User: How does an antibody grip a surface where exposed tryptophans and prolines lie beside aspartates? It has to cover nonpolar patches without leaving buried charges unpaired. That is the problem at this site on a bacterial cyclophilin TM1367-like domain-containing protein.

The target sequence is: MRKIVIRAGGVSIRAKLLDTPTAERIWAALPIEAAARTWGEEVYFDAPVSSAAEPDARVVVKPGDIAFWPDGDAIAIGFGPTPLSRTRGEIRLAGPSNVWAKALDDVRQLKCVHPGVAISIQEDG

The starting antibody Fv is: VH: QVQLVQSGAEVKKPGASVKVSCKAFGYTFDELRVHWVRQAPGQGLEWVGWIFPMLDKTKYAQKFQGRVTMTRDTSISTAYMELSRLRSDDTAVYYCARLNIEGVYKMLAVWGQGTMVTVSS VL: DIQMTQSPSSVSASVGDRVTIACRASQDILKYLNWYQQRPGKAPQLLIYAASTLQSGVPSRFSGSGSGTDFTLTINSLQPEDFATYYCQQMYSAYSTFGGGTKLEIK

In silico complex, binder last:
């Protein structure tokens, strides 16, 4: 089971990778460095990979889902409503996205991340 | 009524640039991507790329990388496509189209009327 | 890029006929396949998305089927207003592509 740490400023989120083509491509591209962007209660950033939409791609995700938006080549971590959410309990992404990892820490910690904060993703152990 | 209204026809010389506009009505412009599709005379449809106005994020077909720039002005609900270093084979009708998403499926449900761009020496 | 191959490139048919148009993807695109109708001098109009779902307002004589790599558009009981060119489009990839089109001519 492969694990990573996503750092965003002073916040660290551990995650486990799923067994998916997107996860394989992201793993092969580690370490990743990026700059955070925000979109309601979502932190997202560009990733140096491309992937096609997977059969289980979805627009609405659950807390702890770590997604990749193939159309935009971006990793997206939603922790609450986005500008496209239809209810306060819904995490709605910019488009169909591949969930490639599951957070092991509370992703609501990302609430304090602001645009431009440095992002890193590295192997965990 | 949802609609997209495009700028008028353009005649350009090889090597010039053209900027086509696409003004949106009847929906929240920022929330949905605008795609650009062109059609050379007597030919099929060719996807050029998209812009997501809310994020100011773009994606371009590889064929157009380095020659196309898509922008928007959210204050007037207008998307733009600029194509540079024009060649005679860029002569085409250029369409804007709004992306709709139903579940996980993407489709171009609303189209502008098209803008004819003619490139001739 | 995912290549979309339409066949035939043109077809002639009479009012009332059943017409079938094929679209083949160069790789598995699941059901991420759309169909558009373009009448002469007009912008394209969405007919079908998700391979088989009719867009609102599209007559029930249009139907779509298929998944994976092989897709069909069927027009049952062809009408005079169906004289047009039909395009398939994949939106599976971030880099969308269209088929080459099928021109439907009414005899």
């Amino acid at each position: 089971m492969r694990k990573i740490v996503i750092r965003a400023g002073g916040v660290s989120i551990r995650a486990k990778l799923l067994d998916t083509p997107t996860a394989e491509r992201i793993w092969a591209a580690l370490p990743i460095e990026a700059a955070a962007r925000t979109w309601g209660e979502e932190v997202y950033f560009d990733a140096p990979v491309s992937s096609a939409a997977e059969p289980d791609a979805r627009v609405v995700v659950k807390p702890g889902d770590i997604a990749f938006w193939p159309d935009g080549d971006a990793i997206a971590i939603g922790f609450g409503p986005t500008p496209l959410s239809r209810t306060r309990g819904e995490i709605r992404l910019a488009g169909p996205s591949n969930v490639w990892a599951k957070a092991l820490d509370d992703v609501r910690q990302l609430k304090c991340v602001h645009p431009g904060v440095a992002i890193s993703i590295q192997e965990d152990g | 009524q949802v609609q997209l209204v495009q700028s008028g026809a353009e005649v350009k010389k090889p090597g010039a640039s053209v900027k086509v506009s696409c003004k949106a009505f009847g929906y929240t412009f920022d929330e949905l991507r605008v795609h650009w599709v062109r059609q050379a005379p007597g030919q099929g449809l060719e996807w050029v790329g998209w812009i997501f106005p809310m994020l100011d994020k773009t994606k371009y077909a590889q064929k157009f990388q380095g020659r196309v720039t898509m922008t928007r002005d959210t204050s007037i609900s207008t998307a733009y496509m600029e194509l540079s270093r024009l060649r005679s084979d860029d002569t085409a009708v250029y369409y804007c189209a709004r992306l709709n998403i139903e579940g996980v499926y993407k489709m171009l449900a609303v189209w502008g009327q098209g803008t004819m761009v003619t490139v001739s020496s | 890029d995912i290549q979309m191959t339409q066949s035939p490139s043109s077809v002639s048919a009479s009012v009332g006929d059943r017409v079938t148009i094929a679209c083949r993807a160069s790789q598995d695109i699941l059901k991420y396949l759309n169909w558009y109708q373009q009448r002469p001098g007009k912008a394209p109009q969405l007919l079908i998305y998700a391979a088989s779902t009719l867009q609102s307002g599209v007559p029930s004589r249009f139907s779509g089927s298929g998944s994976g790599t092989d897709f069909t558009l069927t027009i049952n009981s062809l009408q005079p207003e169906d004289f047009a060119t039909y395009y398939c489009q994949q939106m599976y990839s971030a880099y969308s592509t269209f088929g080459g089109g099928t021109k439907l001519e009414i005899k």

Reply: Every structure and outcome here is predicted by computation, and none is measured. HC and LC mark the binder's heavy and light chains, and residues without a chain label belong to the target. Numbering runs sequentially along each chain.

User: The first trial is LC A94D, in CDR-L3, where the alanine rests against target D71. Is binding impaired by this substitution?

Reply: Yes, it is predicted to be severely impaired, and no reliable bound arrangement emerges. An aspartate here would put one negative charge beside another, so repulsion from D71 is the likely cause.

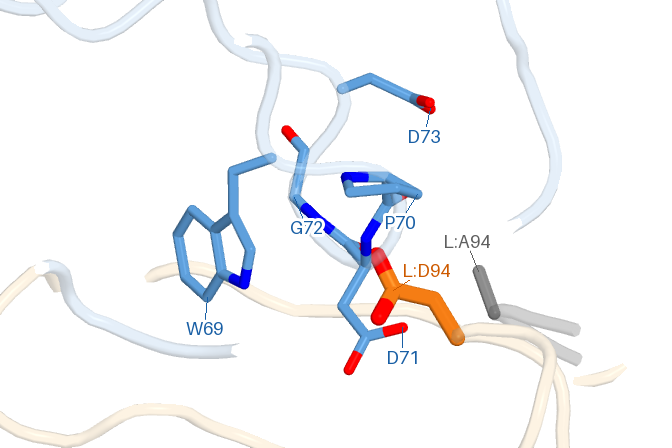
LC A94D is overlaid on the earlier pose near target W69, D71 and D73, with the old side chain gray, the new one orange and target residues blue. Here and below, any dashes link polar atoms that lie close in one sampled model; the description keeps to bonds found in a majority of the models.

User: HC I101, in CDR-H3, only grazes target V59, A94, G95 and P96. After HC I101A, how well does the antibody bind?

Reply: Probably far less well, as the prediction cannot place it with confidence. Light as its contacts are, isoleucine may fill nonpolar space that alanine leaves empty.

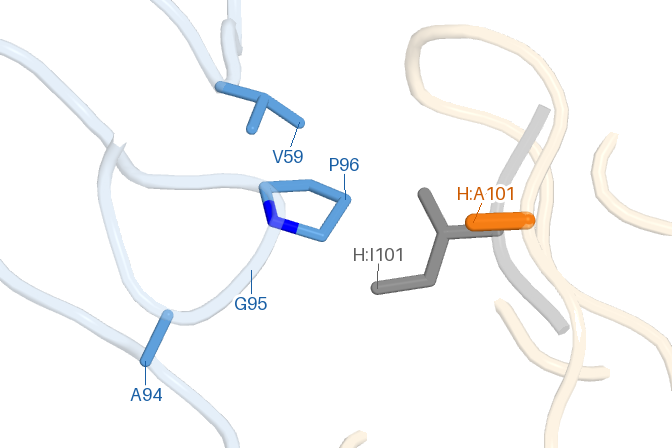
HC I101A is overlaid on the earlier pose beside target V59, A94, G95 and P96.

User: In the same loop, HC V104 lies against target P96. Does HC V104E hurt binding?

Reply: Yes, it hurts predicted binding badly, leaving no convincing complex. Glutamate probably pays a high price for shedding water beside a proline ring that cannot balance its charge.

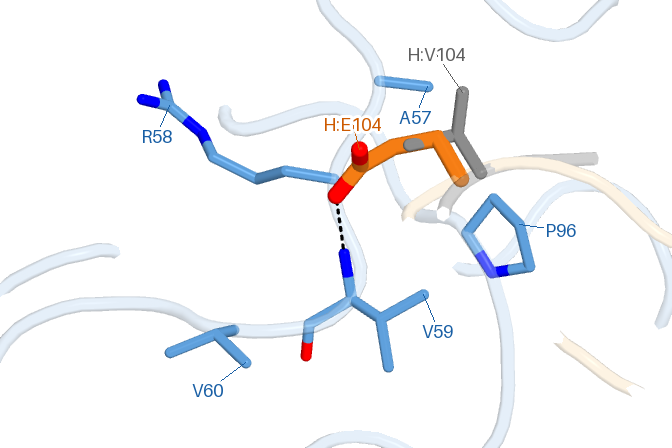
HC V104E is shown with target R58, V59 and P96.

User: HC K106, also in CDR-H3, touches target D71 and P96 and forms a salt bridge with D71. Is HC K106P neutral as far as binding goes?

Reply: No, it is predicted to be highly detrimental, and the binding geometry becomes uncertain. Proline removes the positive charge and restricts the backbone, and either could be responsible. The starting design remains the running best.

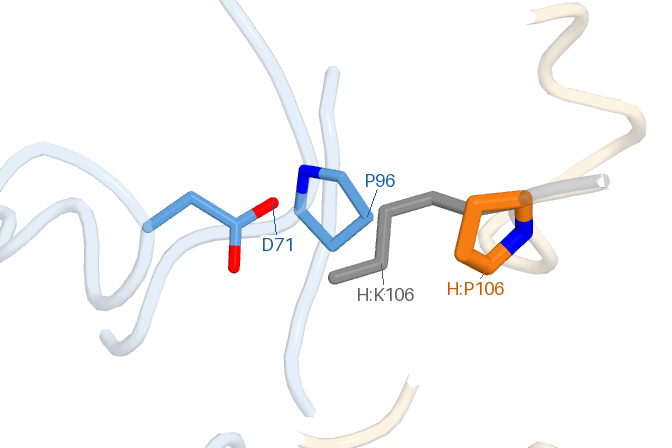
HC K106P is shown with target D71 and P96.

User: HC R33, in CDR-H1, lies against target D71 and forms a salt bridge with it, while HC A109 in CDR-H3 has no consistent target contact. Would HC R33F with HC A109D tighten or loosen the grip?

Reply: Tighten it, according to the prediction, so both enter the running best. HC F33 meets target W69, HC F52 moves from W69 to W39, and HC D109 still has no steady partner on the target. Aromatic packing may outweigh the lost salt bridge, especially as HC K106 still pairs with D71. The aspartate could also help by shaping its loop, so the credit belongs to the pair.

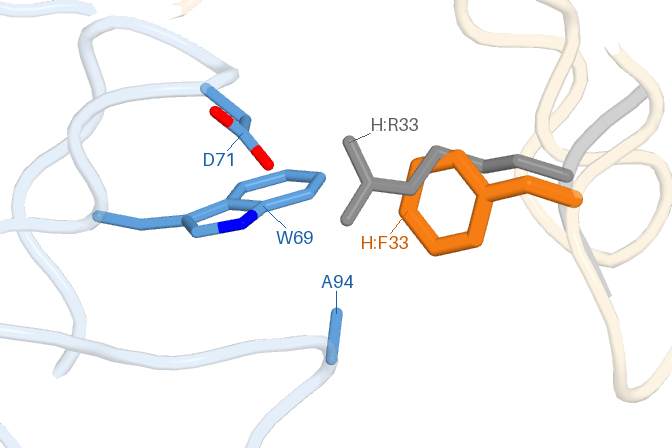
HC R33F is shown with target W69, D71 and A94.

User: HC M54 in CDR-H2 contacts target W39 and P83, and HC V104 still sits on P96. Is the variant with HC M54F and HC V104I a stronger binder?

Reply: No, it is predicted to be much weaker. Both new side chains keep the same partners, while HC K59 loses its hydrogen bond to the D71 backbone. Extra bulk may disturb the fit, but the contacts do not readily explain so large a drop or single out either substitution.

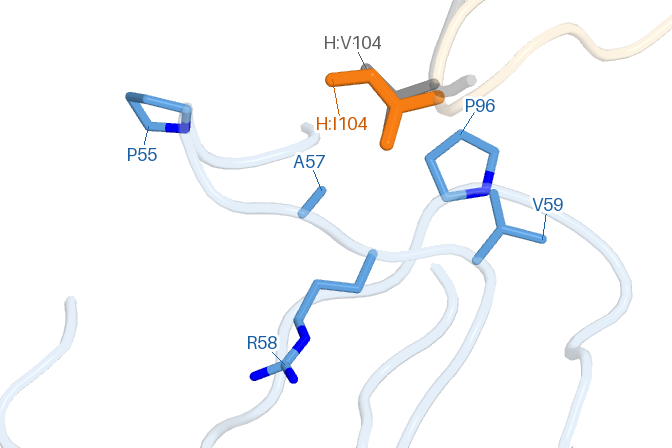
HC V104I is shown with target R58, V59 and P96.

User: HC L55 in CDR-H2 nestles against target W39, Y44 and W69, and LC S93 in CDR-L3 makes no lasting contact. Is binding impaired by HC L55V with LC S93G?

Reply: No, predicted binding is roughly preserved, and the running best stays as it is. HC V55 keeps only W39 of those rings but makes a backbone hydrogen bond to R37, and LC G93 brushes S51 and P70. The antibody shifts: HC F33 gains D71, HC W50 trades D71 for G72, HC F52 trades W39 for W69, and HC M54 loses P83. The gains and losses appear to cancel.

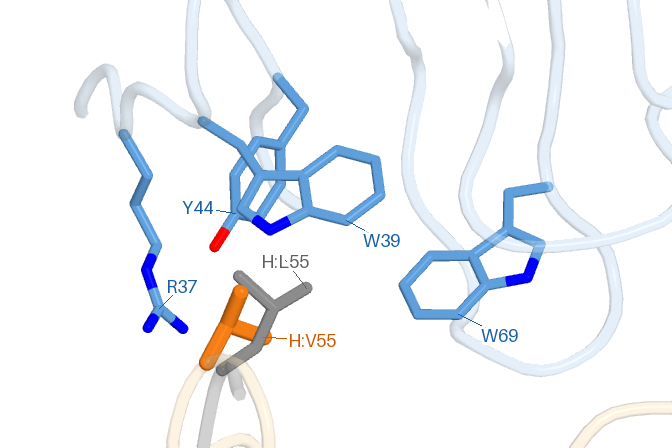
HC L55V is shown with target R37, W39, Y44 and W69.

User: HC E31 in CDR-H1 leans on target L84. HC K59 in CDR-H2 hydrogen-bonds to the D71 backbone and forms a salt bridge with D73. After HC E31I and HC K59Y, how well does the antibody bind?

Reply: It is expected to bind far less well. HC I31 keeps L84, but HC Y59 merely skims D71, and HC F52 loses W39. Losing the lysine's polar interactions is the likelier cause, though neither substitution is tested alone.

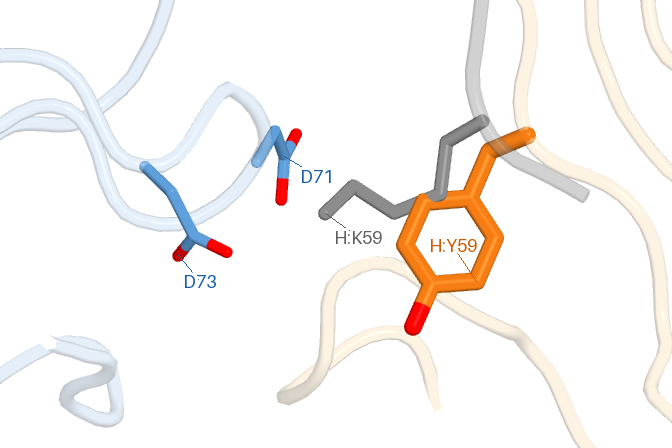
HC K59Y is shown with target D71 and D73.

User: LC L30 in CDR-L1 covers target P55, much as HC V104 covers P96. Does combining HC V104W with LC L30I hurt binding?

Reply: Yes, predicted binding suffers greatly, with no dependable placement on the target. Tryptophan may be too large for the space valine occupies, although the altered branching at LC 30 could contribute.

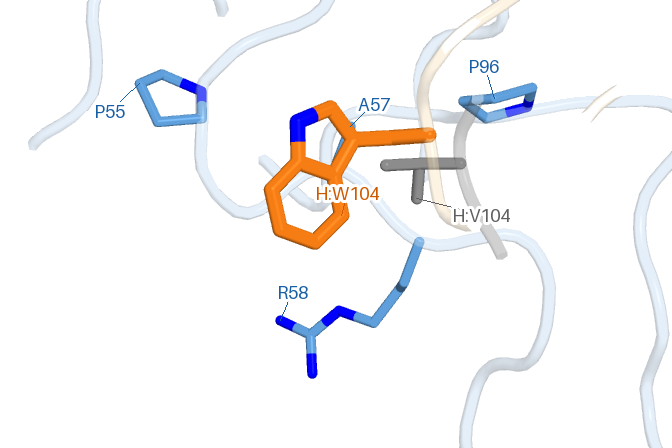
HC V104W is shown with target P55, R58 and P96.

User: HC F33 contacts target W69, and HC K106 pairs with D71. Is HC F33Q together with HC K106P a neutral change?

Reply: No, it is computed to be very detrimental. HC Q33 hydrogen-bonds to D71, but HC P106 has no stable contact. HC F52 moves from W39 to W69, HC K57 loses W69, and HC K59 loses its bond to the D71 backbone. The proline alone is damaging in the starting design, and a neutral amide probably cannot make up for the missing charge.

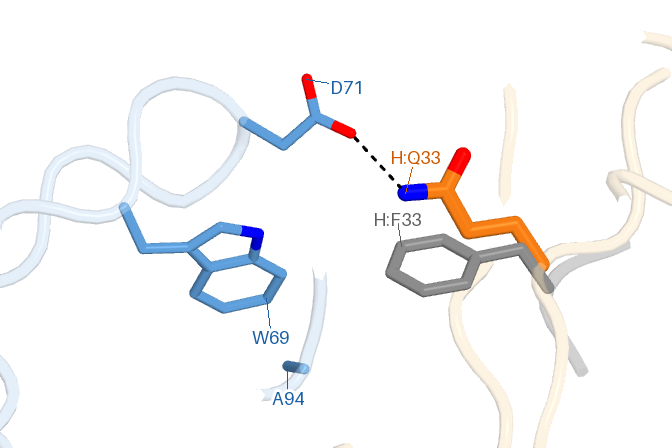
HC F33Q is shown with target W69, D71 and A94.

User: HC I101 still only brushes target V59, A94, G95 and P96. Would HC I101L tighten or loosen the grip?

Reply: It is predicted to tighten it, and this becomes the running best. HC L101 settles against V59 and P96, although HC F52 loses touch with target A94. Leucine is the same size as isoleucine but branches farther from the backbone, which probably brings its methyl groups closer to this patch.

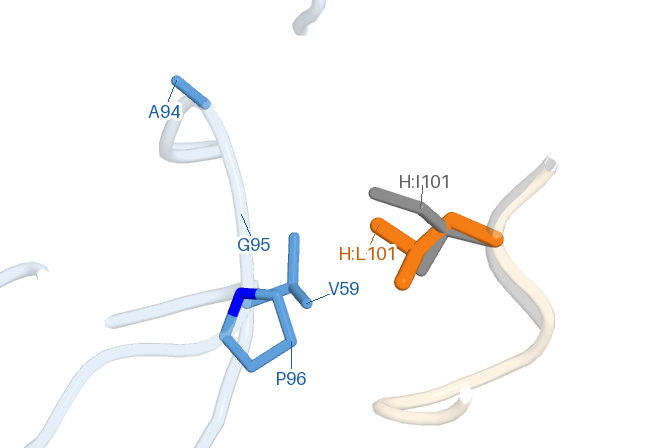
HC I101L is shown with target V59, A94, G95 and P96.

User: HC K57 in CDR-H2 forms a salt bridge with target D46, lies along W69 and G72, and hydrogen-bonds to the G72 backbone. HC F33 also touches W69. Is the variant with HC F33N and HC K57Q a stronger binder?

Reply: No, its predicted binding is far weaker. HC N33 holds no steady contact, and HC Q57 scarcely reaches W69 and G72. The antibody shifts, separating HC F52 from W39, HC M54 from P83 and HC L101 from V59. Uncovering W69 while losing a salt bridge plausibly unseats it.

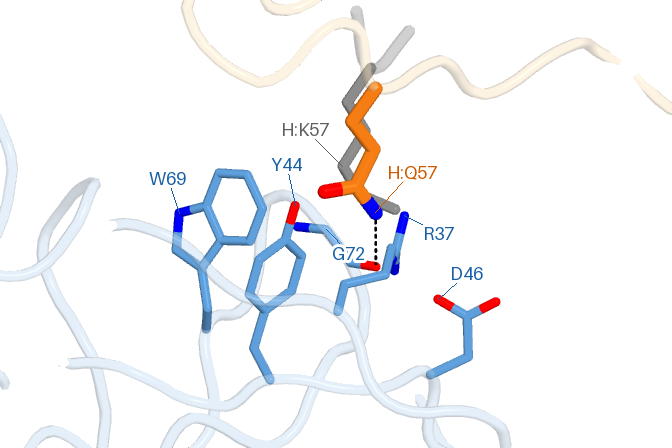
HC K57Q is shown with target D46, W69 and G72.

User: In CDR-H3, HC G103 lightly touches target V59, and HC K106 pairs with D71. Is binding impaired by HC G103H with HC K106Y?

Reply: Yes, heavily so in the prediction, which yields no trustworthy complex. Tyrosine cannot supply the salt bridge, and histidine may crowd the loop or restrict a bend that glycine allows. Their effects cannot be separated here.

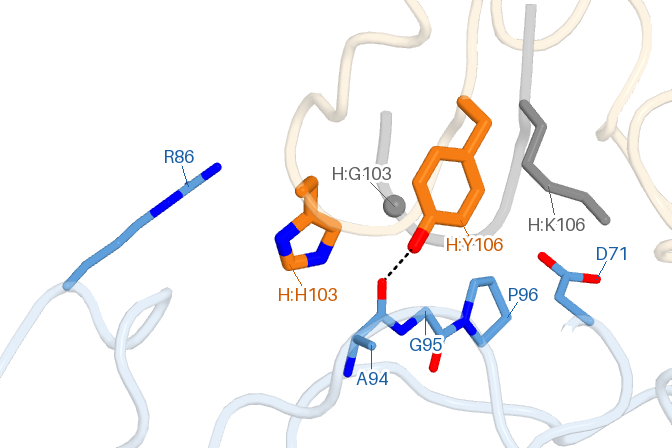
HC K106Y and HC G103H are shown with target D71, R86 and P96.

User: HC L101 rests on target V59 and P96, and LC Y92 in CDR-L3 rests on A52. After HC L101I and LC Y92H, how well does the antibody bind?

Reply: Better than before, by prediction, making this the running best. LC H92 lies against A53 and hydrogen-bonds to its backbone, while HC I101 returns to its glancing contacts. HC K106 gains P96, and LC A94 loses D71.

Only LC Y92H distinguishes this variant from the fifth trial's design, so histidine appears to provide the gain. It may suit the A53 backbone better than tyrosine, which makes that hydrogen bond at the start but lacks it in the preceding running best.

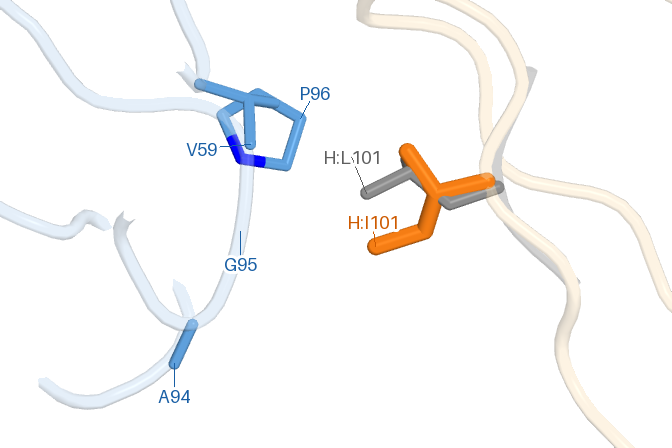
HC L101I is shown with target V59, A94, G95 and P96.

User: With HC I101 again skimming target V59, A94, G95 and P96, does HC I101N hurt binding?

Reply: Yes, it hurts predicted binding, so the running best stands. HC N101 has no persistent target contact, although LC A94 regains D71. A polar amide is probably a poor match for this nonpolar patch.

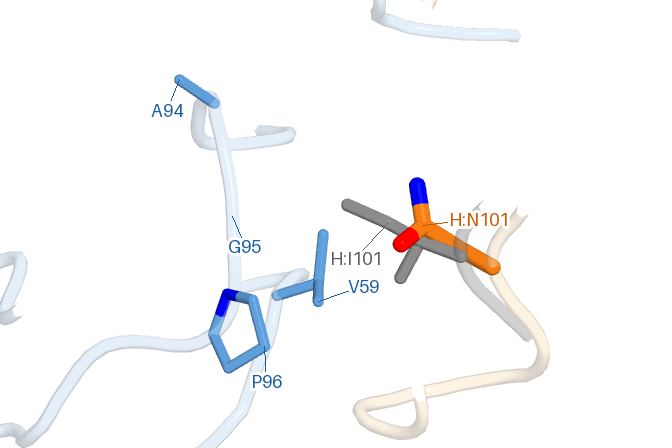
HC I101N is shown with target V59, A94, G95 and P96.

User: Which design is best overall?

Reply: The fourteenth trial's design, which carries HC R33F, HC A109D and LC Y92H. It is predicted to bind far better than the start, with a confidently modelled interface.

Its sequence is: VH: QVQLVQSGAEVKKPGASVKVSCKAFGYTFDELFVHWVRQAPGQGLEWVGWIFPMLDKTKYAQKFQGRVTMTRDTSISTAYMELSRLRSDDTAVYYCARLNIEGVYKMLDVWGQGTMVTVSS VL: DIQMTQSPSSVSASVGDRVTIACRASQDILKYLNWYQQRPGKAPQLLIYAASTLQSGVPSRFSGSGSGTDFTLTINSLQPEDFATYYCQQMHSAYSTFGGGTKLEIK

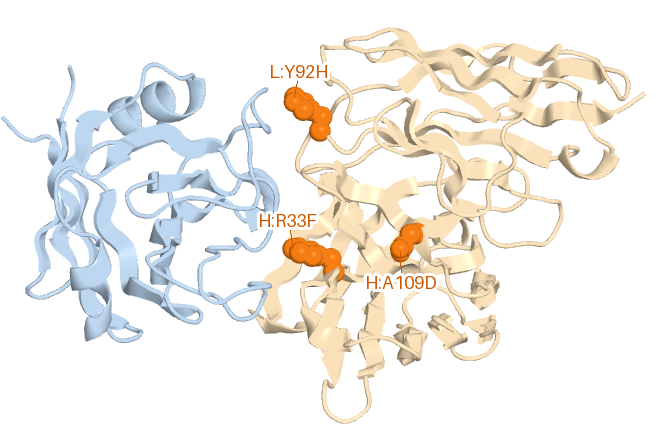
The final complex is shown with the target pale blue, the binder pale orange and the side chains that differ from the start as orange spheres.

User: What does this target want from a binder?

Reply: The predictions favor lysines at HC 57, HC 59 and HC 106, paired with target D46, D73 and D71 respectively. They also favor nonpolar cover for the tryptophans: HC F33, introduced alongside HC D109, on W69, and HC F52, HC M54 and HC L55 on W39. Around V59 and P96, they prefer valine at HC 104 and leucine or isoleucine at HC 101. Leucine wins the direct comparison but is untested with LC H92, the favored partner for the A53 backbone.

They argue against an acid at LC 94 or HC 104, a tiny or polar side chain at HC 101, and proline at HC 106. On the less direct evidence of paired substitutions, they also disfavor extra bulk at HC 104 and other uncharged replacements for those lysines.